# Reading a minibinder interface on a winged helix-turn-helix regulator

The target was a winged helix-turn-helix transcriptional regulator from the Bacteroidota/Chlorobiota group, possibly one domain of a longer protein.

Target sequence: MRIFAKTDVEMDNVELNAKKLEQLASRLKAIAHPVRIAIIEMLSNDSRLSVTEIYQLLDIEQAAASHHLNIMKNKGILESRREGKKIFYSLQNESLSEIIQCVNKCKD

Starting sequence of the 85-residue minibinder: SMLERMIRQFKKIIRIVRELLPLVKKLSKYFKKKSMRKIVQMVLDHAEDVLSMMKSMGSPKLDDLIAQLEEVIQKHKDLYEELSQ

This is the structural model for those sequences.
Amino acid sequence: MRIFAKTDVEMDNVELNAKKLEQLASRLKAIAHPVRIAIIEMLSNDSRLSVTEIYQLLDIEQAAASHHLNIMKNKGILESRREGKKIFYSLQNESLSEIIQCVNKCKD
Amino acid sequence: SMLERMIRQFKKIIRIVRELLPLVKKLSKYFKKKSMRKIVQMVLDHAEDVLSMMKSMGSPKLDDLIAQLEEVIQKHKDLYEELSQ
Repeated sequence: MRIFAKTDVEMDNVELNAKKLEQLASRLKAIAHPVRIAIIEMLSNDSRLSVTEIYQLLDIEQAAASHHLNIMKNKGILESRREGKKIFYSLQNESLSEIIQCVNKCKD
Repeated sequence: SMLERMIRQFKKIIRIVRELLPLVKKLSKYFKKKSMRKIVQMVLDHAEDVLSMMKSMGSPKLDDLIAQLEEVIQKHKDLYEELSQ
């Protein structure tokens, strides 16, 4: 019988905070890049852009643009949506999107 | 130790947030102020979460890091205000 279950929960909470901290550091690092800041600027004002539009506007190779976009998506900065053969990217704004979803859910 | 692991991550975060200041200032000359304010706000939100975590741990070993993060947070708040003019 484990007498130290309270201690196990405290260790789990500390490990969870360490993982959260690593995720925050990774997200901040992803923002701290001139090309990725330019992508954020392009997608401001609720804009949606395809991969083609992004690499053409930045005047960079498609592979380079896709690389930055995947990093930003995986770190929760961007979201993507496939429409036909094209993939469109937009900002994943936690404060705006999550608030709107919460308000709609709470009305139910 | 777990505290030492977290201290290394706190130092890394403080460095990144500090490095973002000159980067955003430089790019704000070429990009819309509203877009740059949005980036600064994203950085502030993350930095404030980290500050809250550090303070909640209650360790005096974190006092210097807390002061450093508060300093760089204030610089980002000042930058946000500059981009609002």

The site on the target ran along a helix bearing Leu21, Leu24, Arg27 and Leu28, turned at Ala32 and His33, and continued into a helix bearing Pro34, Ile37 and Ile40. The binder laid its first two helices across this largely hydrophobic surface.

All structures and binding outcomes here were computed, and none was measured. Every mutation was made in the binder, on the best design so far.

## 1. Ile13Trp/Leu23Gln/His46Val

In the binder's first helix, Ile13 touched target Leu21 and Ala25, while Leu23 covered Ala32, His33, Pro34 and Ile37. In its second, His46 lay against target Leu24 and Leu28 and hydrogen-bonded to Arg27. Carrying Ile13Trp/Leu23Gln/His46Val, the binder was greatly impaired in predicted binding relative to the start.

It could not be placed reliably on the target, so there were no new contacts to interpret, and no single mutation could be blamed.

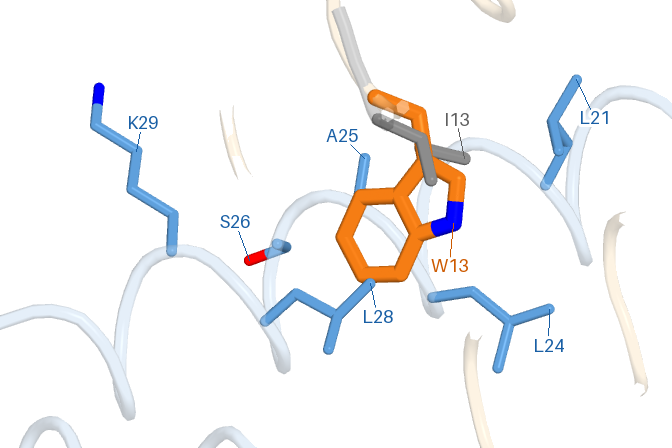
Ile13Trp is overlaid on the earlier pose, with the old side chain gray, the new one orange, and target residues including Leu21, Ala25 and Leu28 blue. Each close-up shows one of several predicted models, with close polar atoms joined by dashes; only those that persist from model to model count as bonds in the text.

## 2. Asp49Glu

Asp49, in the binder's second helix, only grazed target Leu24. The Asp49Glu mutant looked like an improvement in the predictions and was carried forward.

Glu49 rested against target Lys20 and Leu24 and formed a salt bridge with Lys20, although binder Met36 lost contact with target Glu41. The extra methylene probably gave the same negative charge a more useful reach.

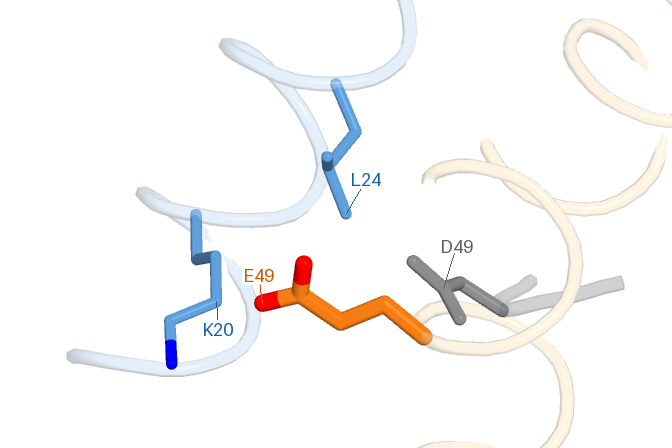
Asp49Glu is shown with target Lys20 and Leu24.

## 3. Ser56Lys

Ser56Lys changed a second-helix residue that had no consistent contact with the target. The computed outcome for binding was an improvement, and the mutation was kept.

Lys56 made no consistent contact either, so the contacts did not explain the gain. Lysine's greater preference for helices may have contributed.

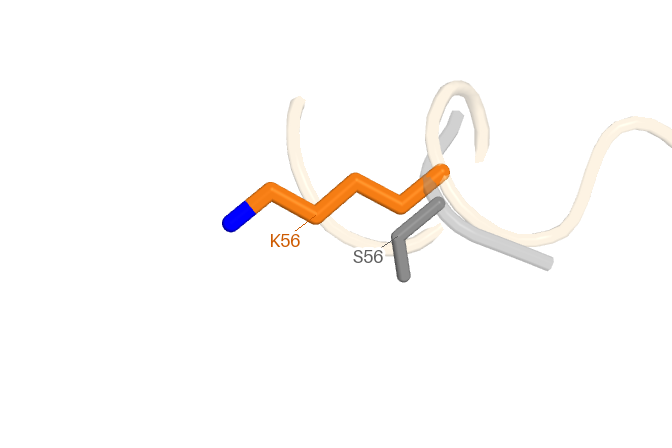
Ser56Lys is shown with no target residue near enough to draw.

## 4. Met2Arg/Leu20Ala/Leu23His

Along the binder's first helix, Met2 touched target Val14, Leu20 touched Ile31 and Ala32, and Leu23 covered the turn and Ile37. Met2Arg/Leu20Ala/Leu23His gave what was predicted to be a much poorer binder than the best design so far.

Arg2 still reached target Val14, but Ala20 only brushed Ala32, and His23 retained just Pro34. Thinner packing around the turn was a plausible cause, though the mutations' separate effects were unknown.

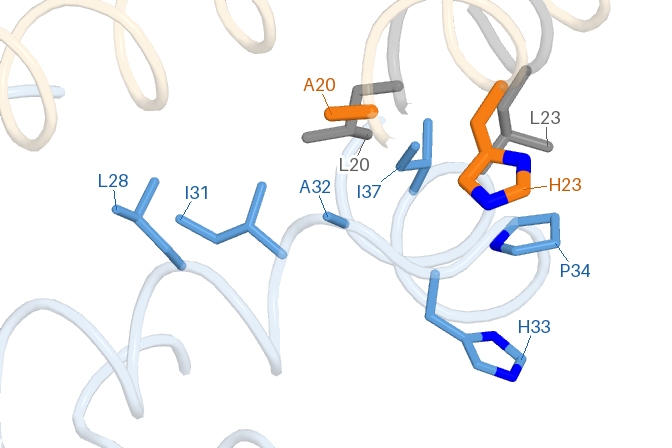
Leu20Ala and Leu23His are shown with target Ile31, Ala32, His33, Pro34 and Ile37.

## 5. Glu49Asp

This mutation restored the starting residue at position 49, where glutamate was now modelled against target Leu24 without the salt bridge. The binder with Glu49Asp was predicted to underperform the best design so far, so glutamate stayed.

Asp49 touched target Leu96 instead. Binder Val50 also lost target Leu24, and His46 lost its hydrogen bond to target Arg27. The reversal supported the idea that side-chain length mattered here.

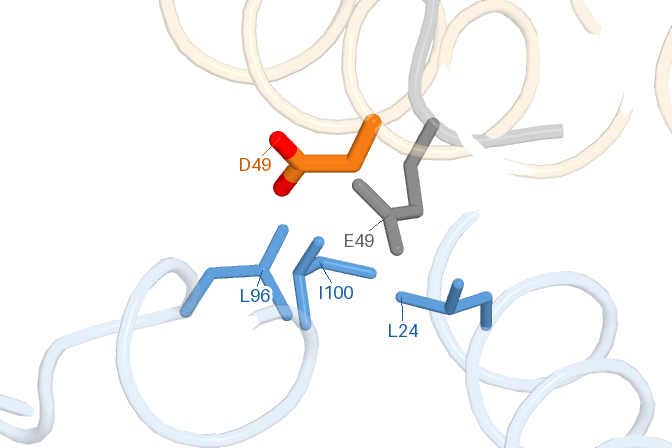
Glu49Asp is shown with target Leu24, Leu96 and Ile100.

## 6. Ile39Phe

Ile39, in the binder's second helix, nestled against target Ile37 and Ile40. The Ile39Phe variant lost a great deal of predicted affinity.

Phe39 kept target Ile37 but traded Ile40 for Ile31, and binder Val17, His46 and Glu49 each lost packing elsewhere. The ring was probably too bulky to let the rest of the interface settle.

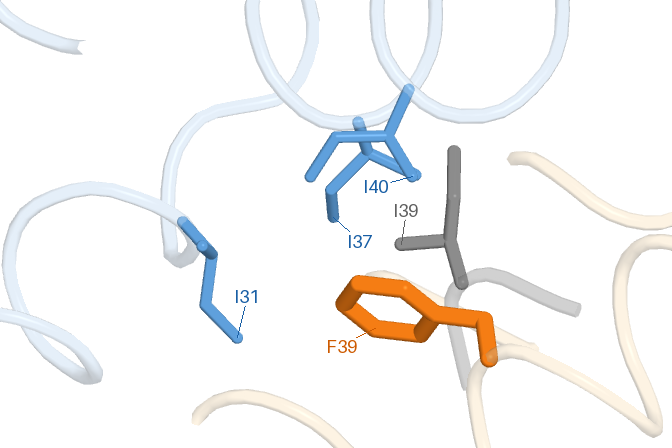
Ile39Phe is shown among target Ile31, Ile37 and Ile40.

## 7. Phe10Leu

Phe10, in the binder's first helix, leaned on target Leu21. Carrying Phe10Leu, the binder was improved in predicted binding and became the best design so far.

Leu10 only skimmed target Leu21, while binder Arg5 gained a salt bridge with target Glu22. A smaller hydrophobic side chain may have let the helix sit more comfortably, even with less direct contact.

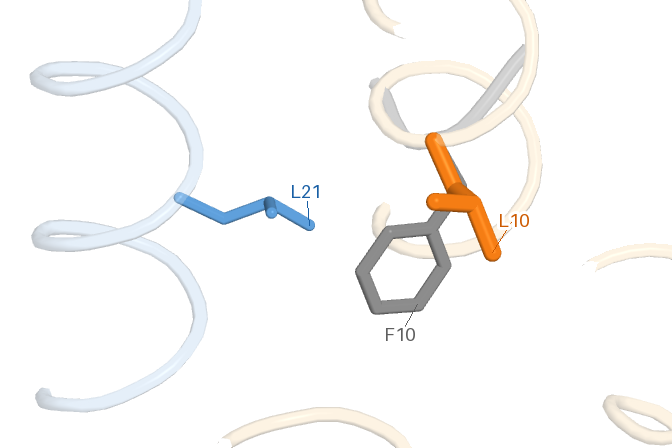
Phe10Leu is shown beside target Leu21.

## 8. Leu23Ile

Binder Leu23 spanned target Ala32, His33, Pro34 and Ile37. Frankly, the Leu23Ile mutant looked like a large step backward in the predictions.

Ile23 reached only target Pro34. Isoleucine has the same atoms as leucine but branches closer to the backbone, so the loss suggested that this turn was sensitive to shape as well as hydrophobicity.

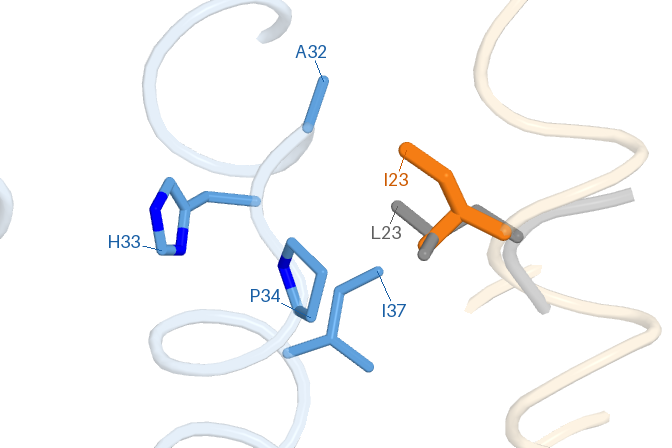
Leu23Ile is shown with target Ala32, His33, Pro34 and Ile37.

## 9. Lys38Met

Lys38Met replaced a second-helix lysine that lay against target Leu91. The computed outcome for binding was essentially no change, and lysine was retained.

Met38 touched target Ser44 as well as Leu91, while binder His46 and Glu49 lost target Leu96. Both side chains offer a long, flexible nonpolar stretch, which may have been all this position needed.

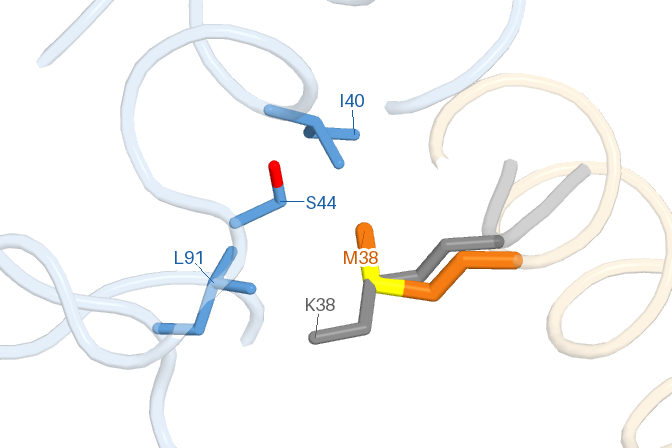
Lys38Met is shown with target Ile40, Ser44 and Leu91.

## 10. Leu20Thr

Binder Leu20 sat against Ala32 at the target's turn. With Leu20Thr, the binder was expected to be about on par with the best design so far, and the mutation was not adopted.

The binder took a different pose, with Thr20 against target Ala25 and Leu28. The tie therefore did not show that threonine could do leucine's job in the original arrangement.

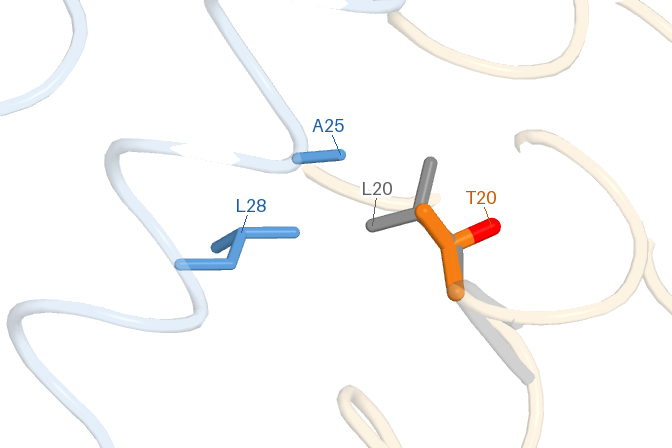
Leu20Thr is shown with target Ala25 and Leu28, with the old binder overlaid on the new pose.

## 11. Ile13Met

At this stage, binder Ile13 rested on target Ala25. The binder with Ile13Met was predicted to fall far short of the best design so far.

Met13 kept target Ala25 and added Leu28, but binder Met6 lost target Asn17 and binder Met42 lost target Ile40. These mixed shifts did not clearly explain so large a drop. Holding a more flexible side chain in place may have carried a cost.

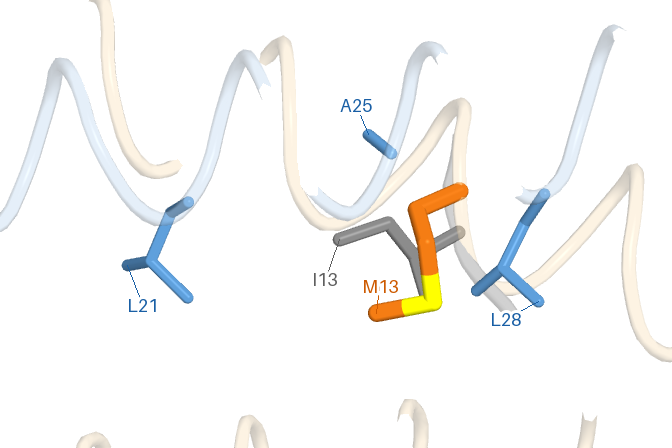
Ile13Met is shown with target Leu21, Ala25 and Leu28.

## 12. Val43Phe

Val43, in the binder's second helix, made only glancing contact with target Leu28 and Ile31. The Val43Phe variant suffered a large loss of computed affinity.

Phe43 pressed on target Leu28, Ile31 and Ala32, while binder Val17, Met42 and His46 each lost packing. The ring probably acted as a wedge, gaining contacts at its neighbors' expense.

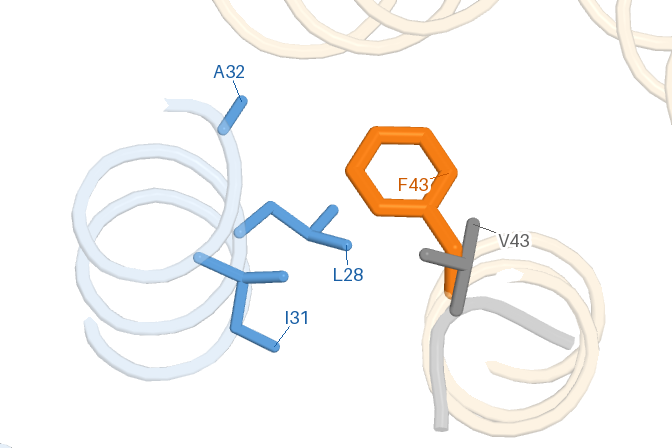
Val43Phe is shown with target Leu28, Ile31 and Ala32.

## 13. His46Val

Binder His46 sat among target Leu24, Arg27, Leu28 and Leu96, with a hydrogen bond to Arg27. Carrying His46Val alone, the binder was severely impaired in predicted binding.

Val46 held on to only target Leu24 and Leu28. Valine is shorter and has no side-chain hydrogen-bonding group, which likely left this partly polar patch poorly matched.

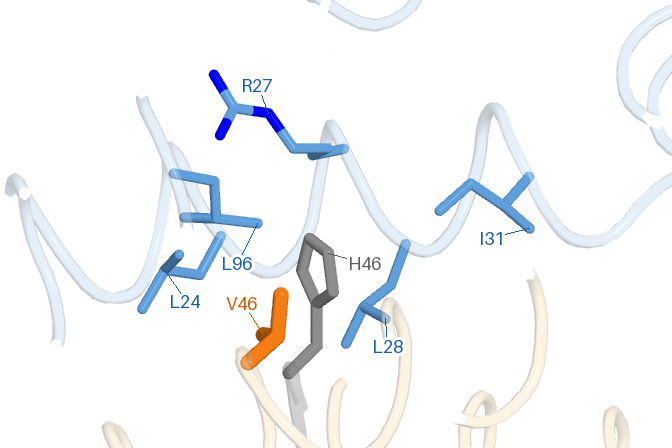
His46Val is shown with target Leu24, Arg27, Leu28 and Leu96.

## 14. Met6Tyr/Val24Ile/Ile39Val

In the binder's first helix, Met6 touched target Asn17, Ala18 and Leu21, and Val24 had no regular partner. In the second, Ile39 met target Ile37 and Ile40. The Met6Tyr/Val24Ile/Ile39Val mutant looked like an improvement in the predictions, and all three mutations were carried forward.

Tyr6 kept methionine's partners and added target Val14, hydrogen-bonding to its backbone. Ile24 brushed target Ile37, and Val39 preserved the Ile37 and Ile40 contacts. The new hydrogen bond was an appealing explanation, but none of these mutations was tested alone.

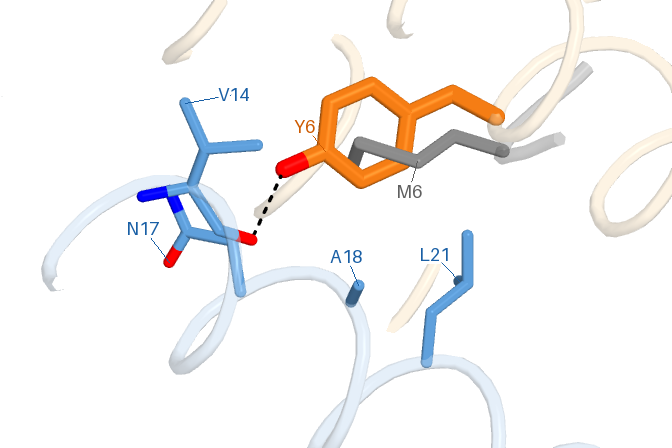
Met6Tyr is shown with target Val14, Asn17, Ala18 and Leu21.

## 15. Leu10Arg

Binder Leu10 now lay against target Leu21. Leu10Arg yielded what was expected to be a far poorer binder than the best design so far.

The pose changed, and Arg10 found no lasting partner. A long, charged side chain was probably a poor match for the nonpolar surface that leucine had covered.

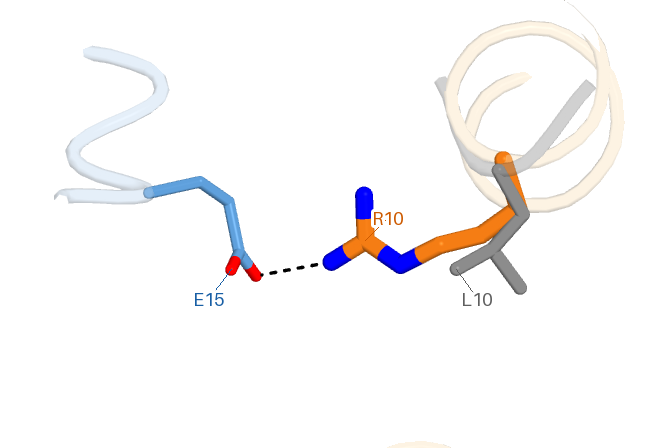
Leu10Arg is shown with target Glu15, with the old binder overlaid on the new pose.

## 16. Val39Tyr

Binder Val39 contacted target Ile37 and Ile40. The binder with Val39Tyr was predicted to underperform the best design so far by a wide margin.

Tyr39 kept both partners and added target Ile31, with a hydrogen bond to its backbone. However, binder Val17, Leu20 and Leu23 each lost packing. As with phenylalanine here, an aromatic ring seemed to crowd the interface, and a hydrogen bond was apparently too little compensation.

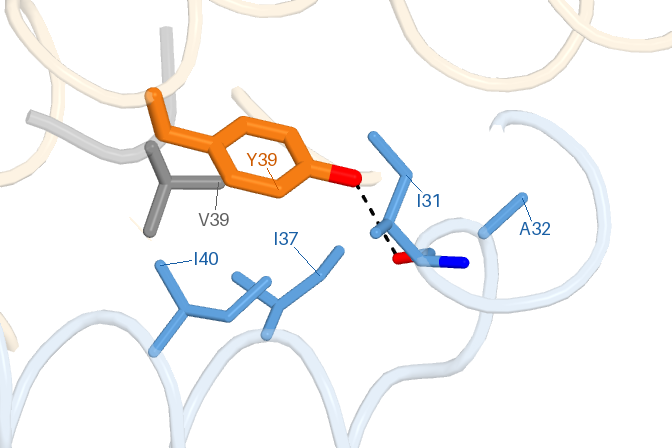
Val39Tyr is shown with target Ile31, Ala32, Ile37 and Ile40.

## 17. His46Glu

His46Glu replaced the histidine that touched target Leu24, Leu28 and Leu96 and hydrogen-bonded to Arg27. The computed outcome for binding was a steep decline.

Glu46 formed a salt bridge with target Arg27 and kept Leu28, but lost Leu24 and Leu96. Together with His46Val, this suggested that histidine's value lay in combining broad packing with a polar contact.

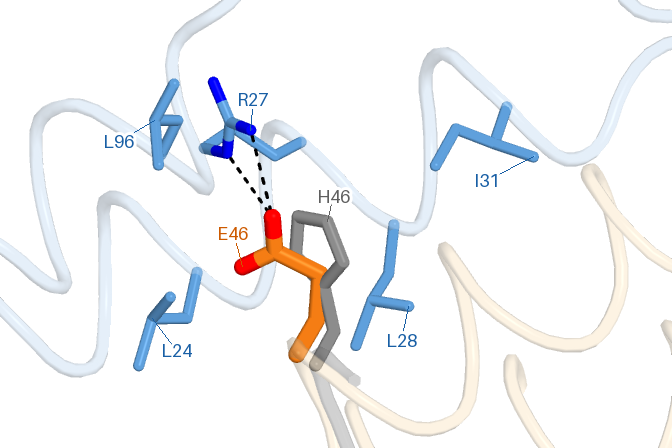
His46Glu is shown with target Leu24, Arg27, Leu28 and Leu96.

## 18. Leu10Glu/Leu20Arg/Leu23Tyr

Of these first-helix leucines, Leu10 met target Leu21, Leu20 met Ile31 and Ala32, and Leu23 covered the turn and Ile37. With Leu10Glu/Leu20Arg/Leu23Tyr, the binder was predicted to be much weaker than the best design so far.

No trustworthy binding arrangement emerged. Two charges and a bulky ring probably disrupted the helix's hydrophobic face, though their shares could not be separated.

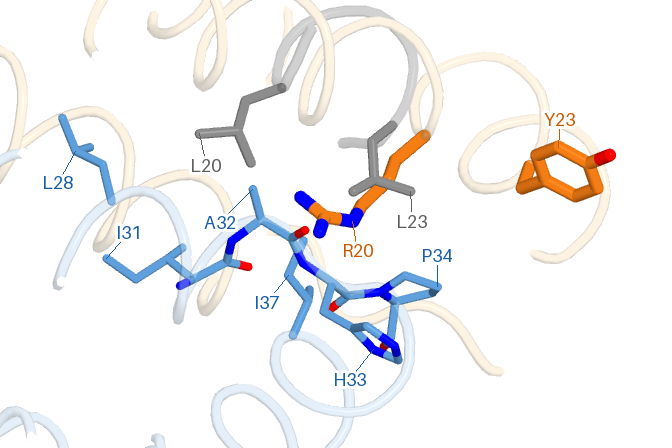
Leu20Arg and Leu23Tyr are overlaid on the earlier pose beside target Ile31, Ala32, His33, Pro34 and Ile37.

## 19. Phe31Tyr

Phe31, in the loop between the binder's first two helices, lay on target Ala38 and Glu41. The binder with Phe31Tyr roughly matched the best design so far in predicted binding, and phenylalanine stayed.

Tyr31 touched the same residues, suggesting that the ring supplied the contact and the hydroxyl added little.

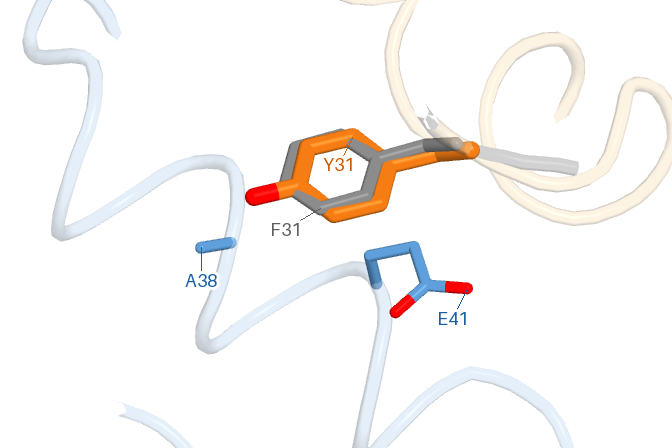
Phe31Tyr is shown with target Ala38 and Glu41.

## The final design

The best design overall was mutant 14, which differed from the start by Met6Tyr/Phe10Leu/Val24Ile/Ile39Val/Asp49Glu/Ser56Lys. It was predicted to bind far better than the starting design, and its interface was modelled with confidence.

Final sequence: SMLERYIRQLKKIIRIVRELLPLIKKLSKYFKKKSMRKVVQMVLDHAEEVLSMMKKMGSPKLDDLIAQLEEVIQKHKDLYEELSQ

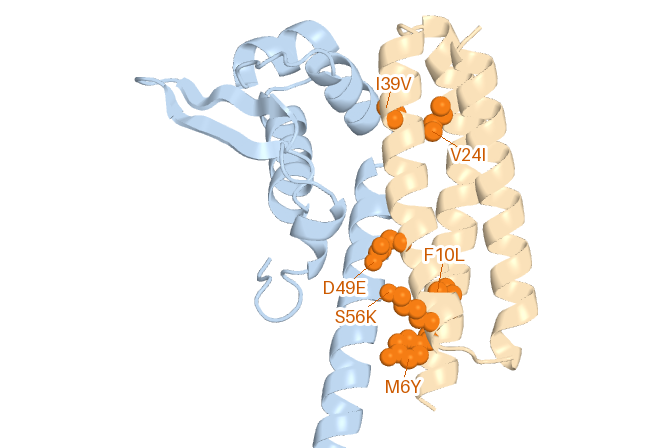
The final complex is shown with the target pale blue, the binder pale orange, and side chains that differ from the start as orange spheres.

## What this target wants from a binder

The predictions favored medium-sized aliphatic side chains along the binder's first helix: Leu10 against target Leu21, Ile13 against target Ala25, and Leu23 over the target's turn. Even conservative replacements at positions 13 and 23 were costly. Leu20 also covered the turn, and threonine matched it only in another pose. Tyr6 extended the interface near target Val14, although its benefit was never isolated.

On the second helix, the predictions favored valine or isoleucine at position 39, facing target Ile37 and Ile40, and a compact valine at 43. They preferred His46, which both packed among the target's leucines and hydrogen-bonded to its Arg27, and glutamate over aspartate at 49. Lys56 helped without a steady contact, while binder positions 31 and 38 tolerated similarly shaped replacements.

The changes to avoid, by these predictions, were aromatic rings at binder positions 39 and 43, charge at 10, and replacements for His46 that offered only its packing or only its polarity. A new contact, hydrogen bond or salt bridge was no guarantee of better predicted binding when the surrounding packing suffered.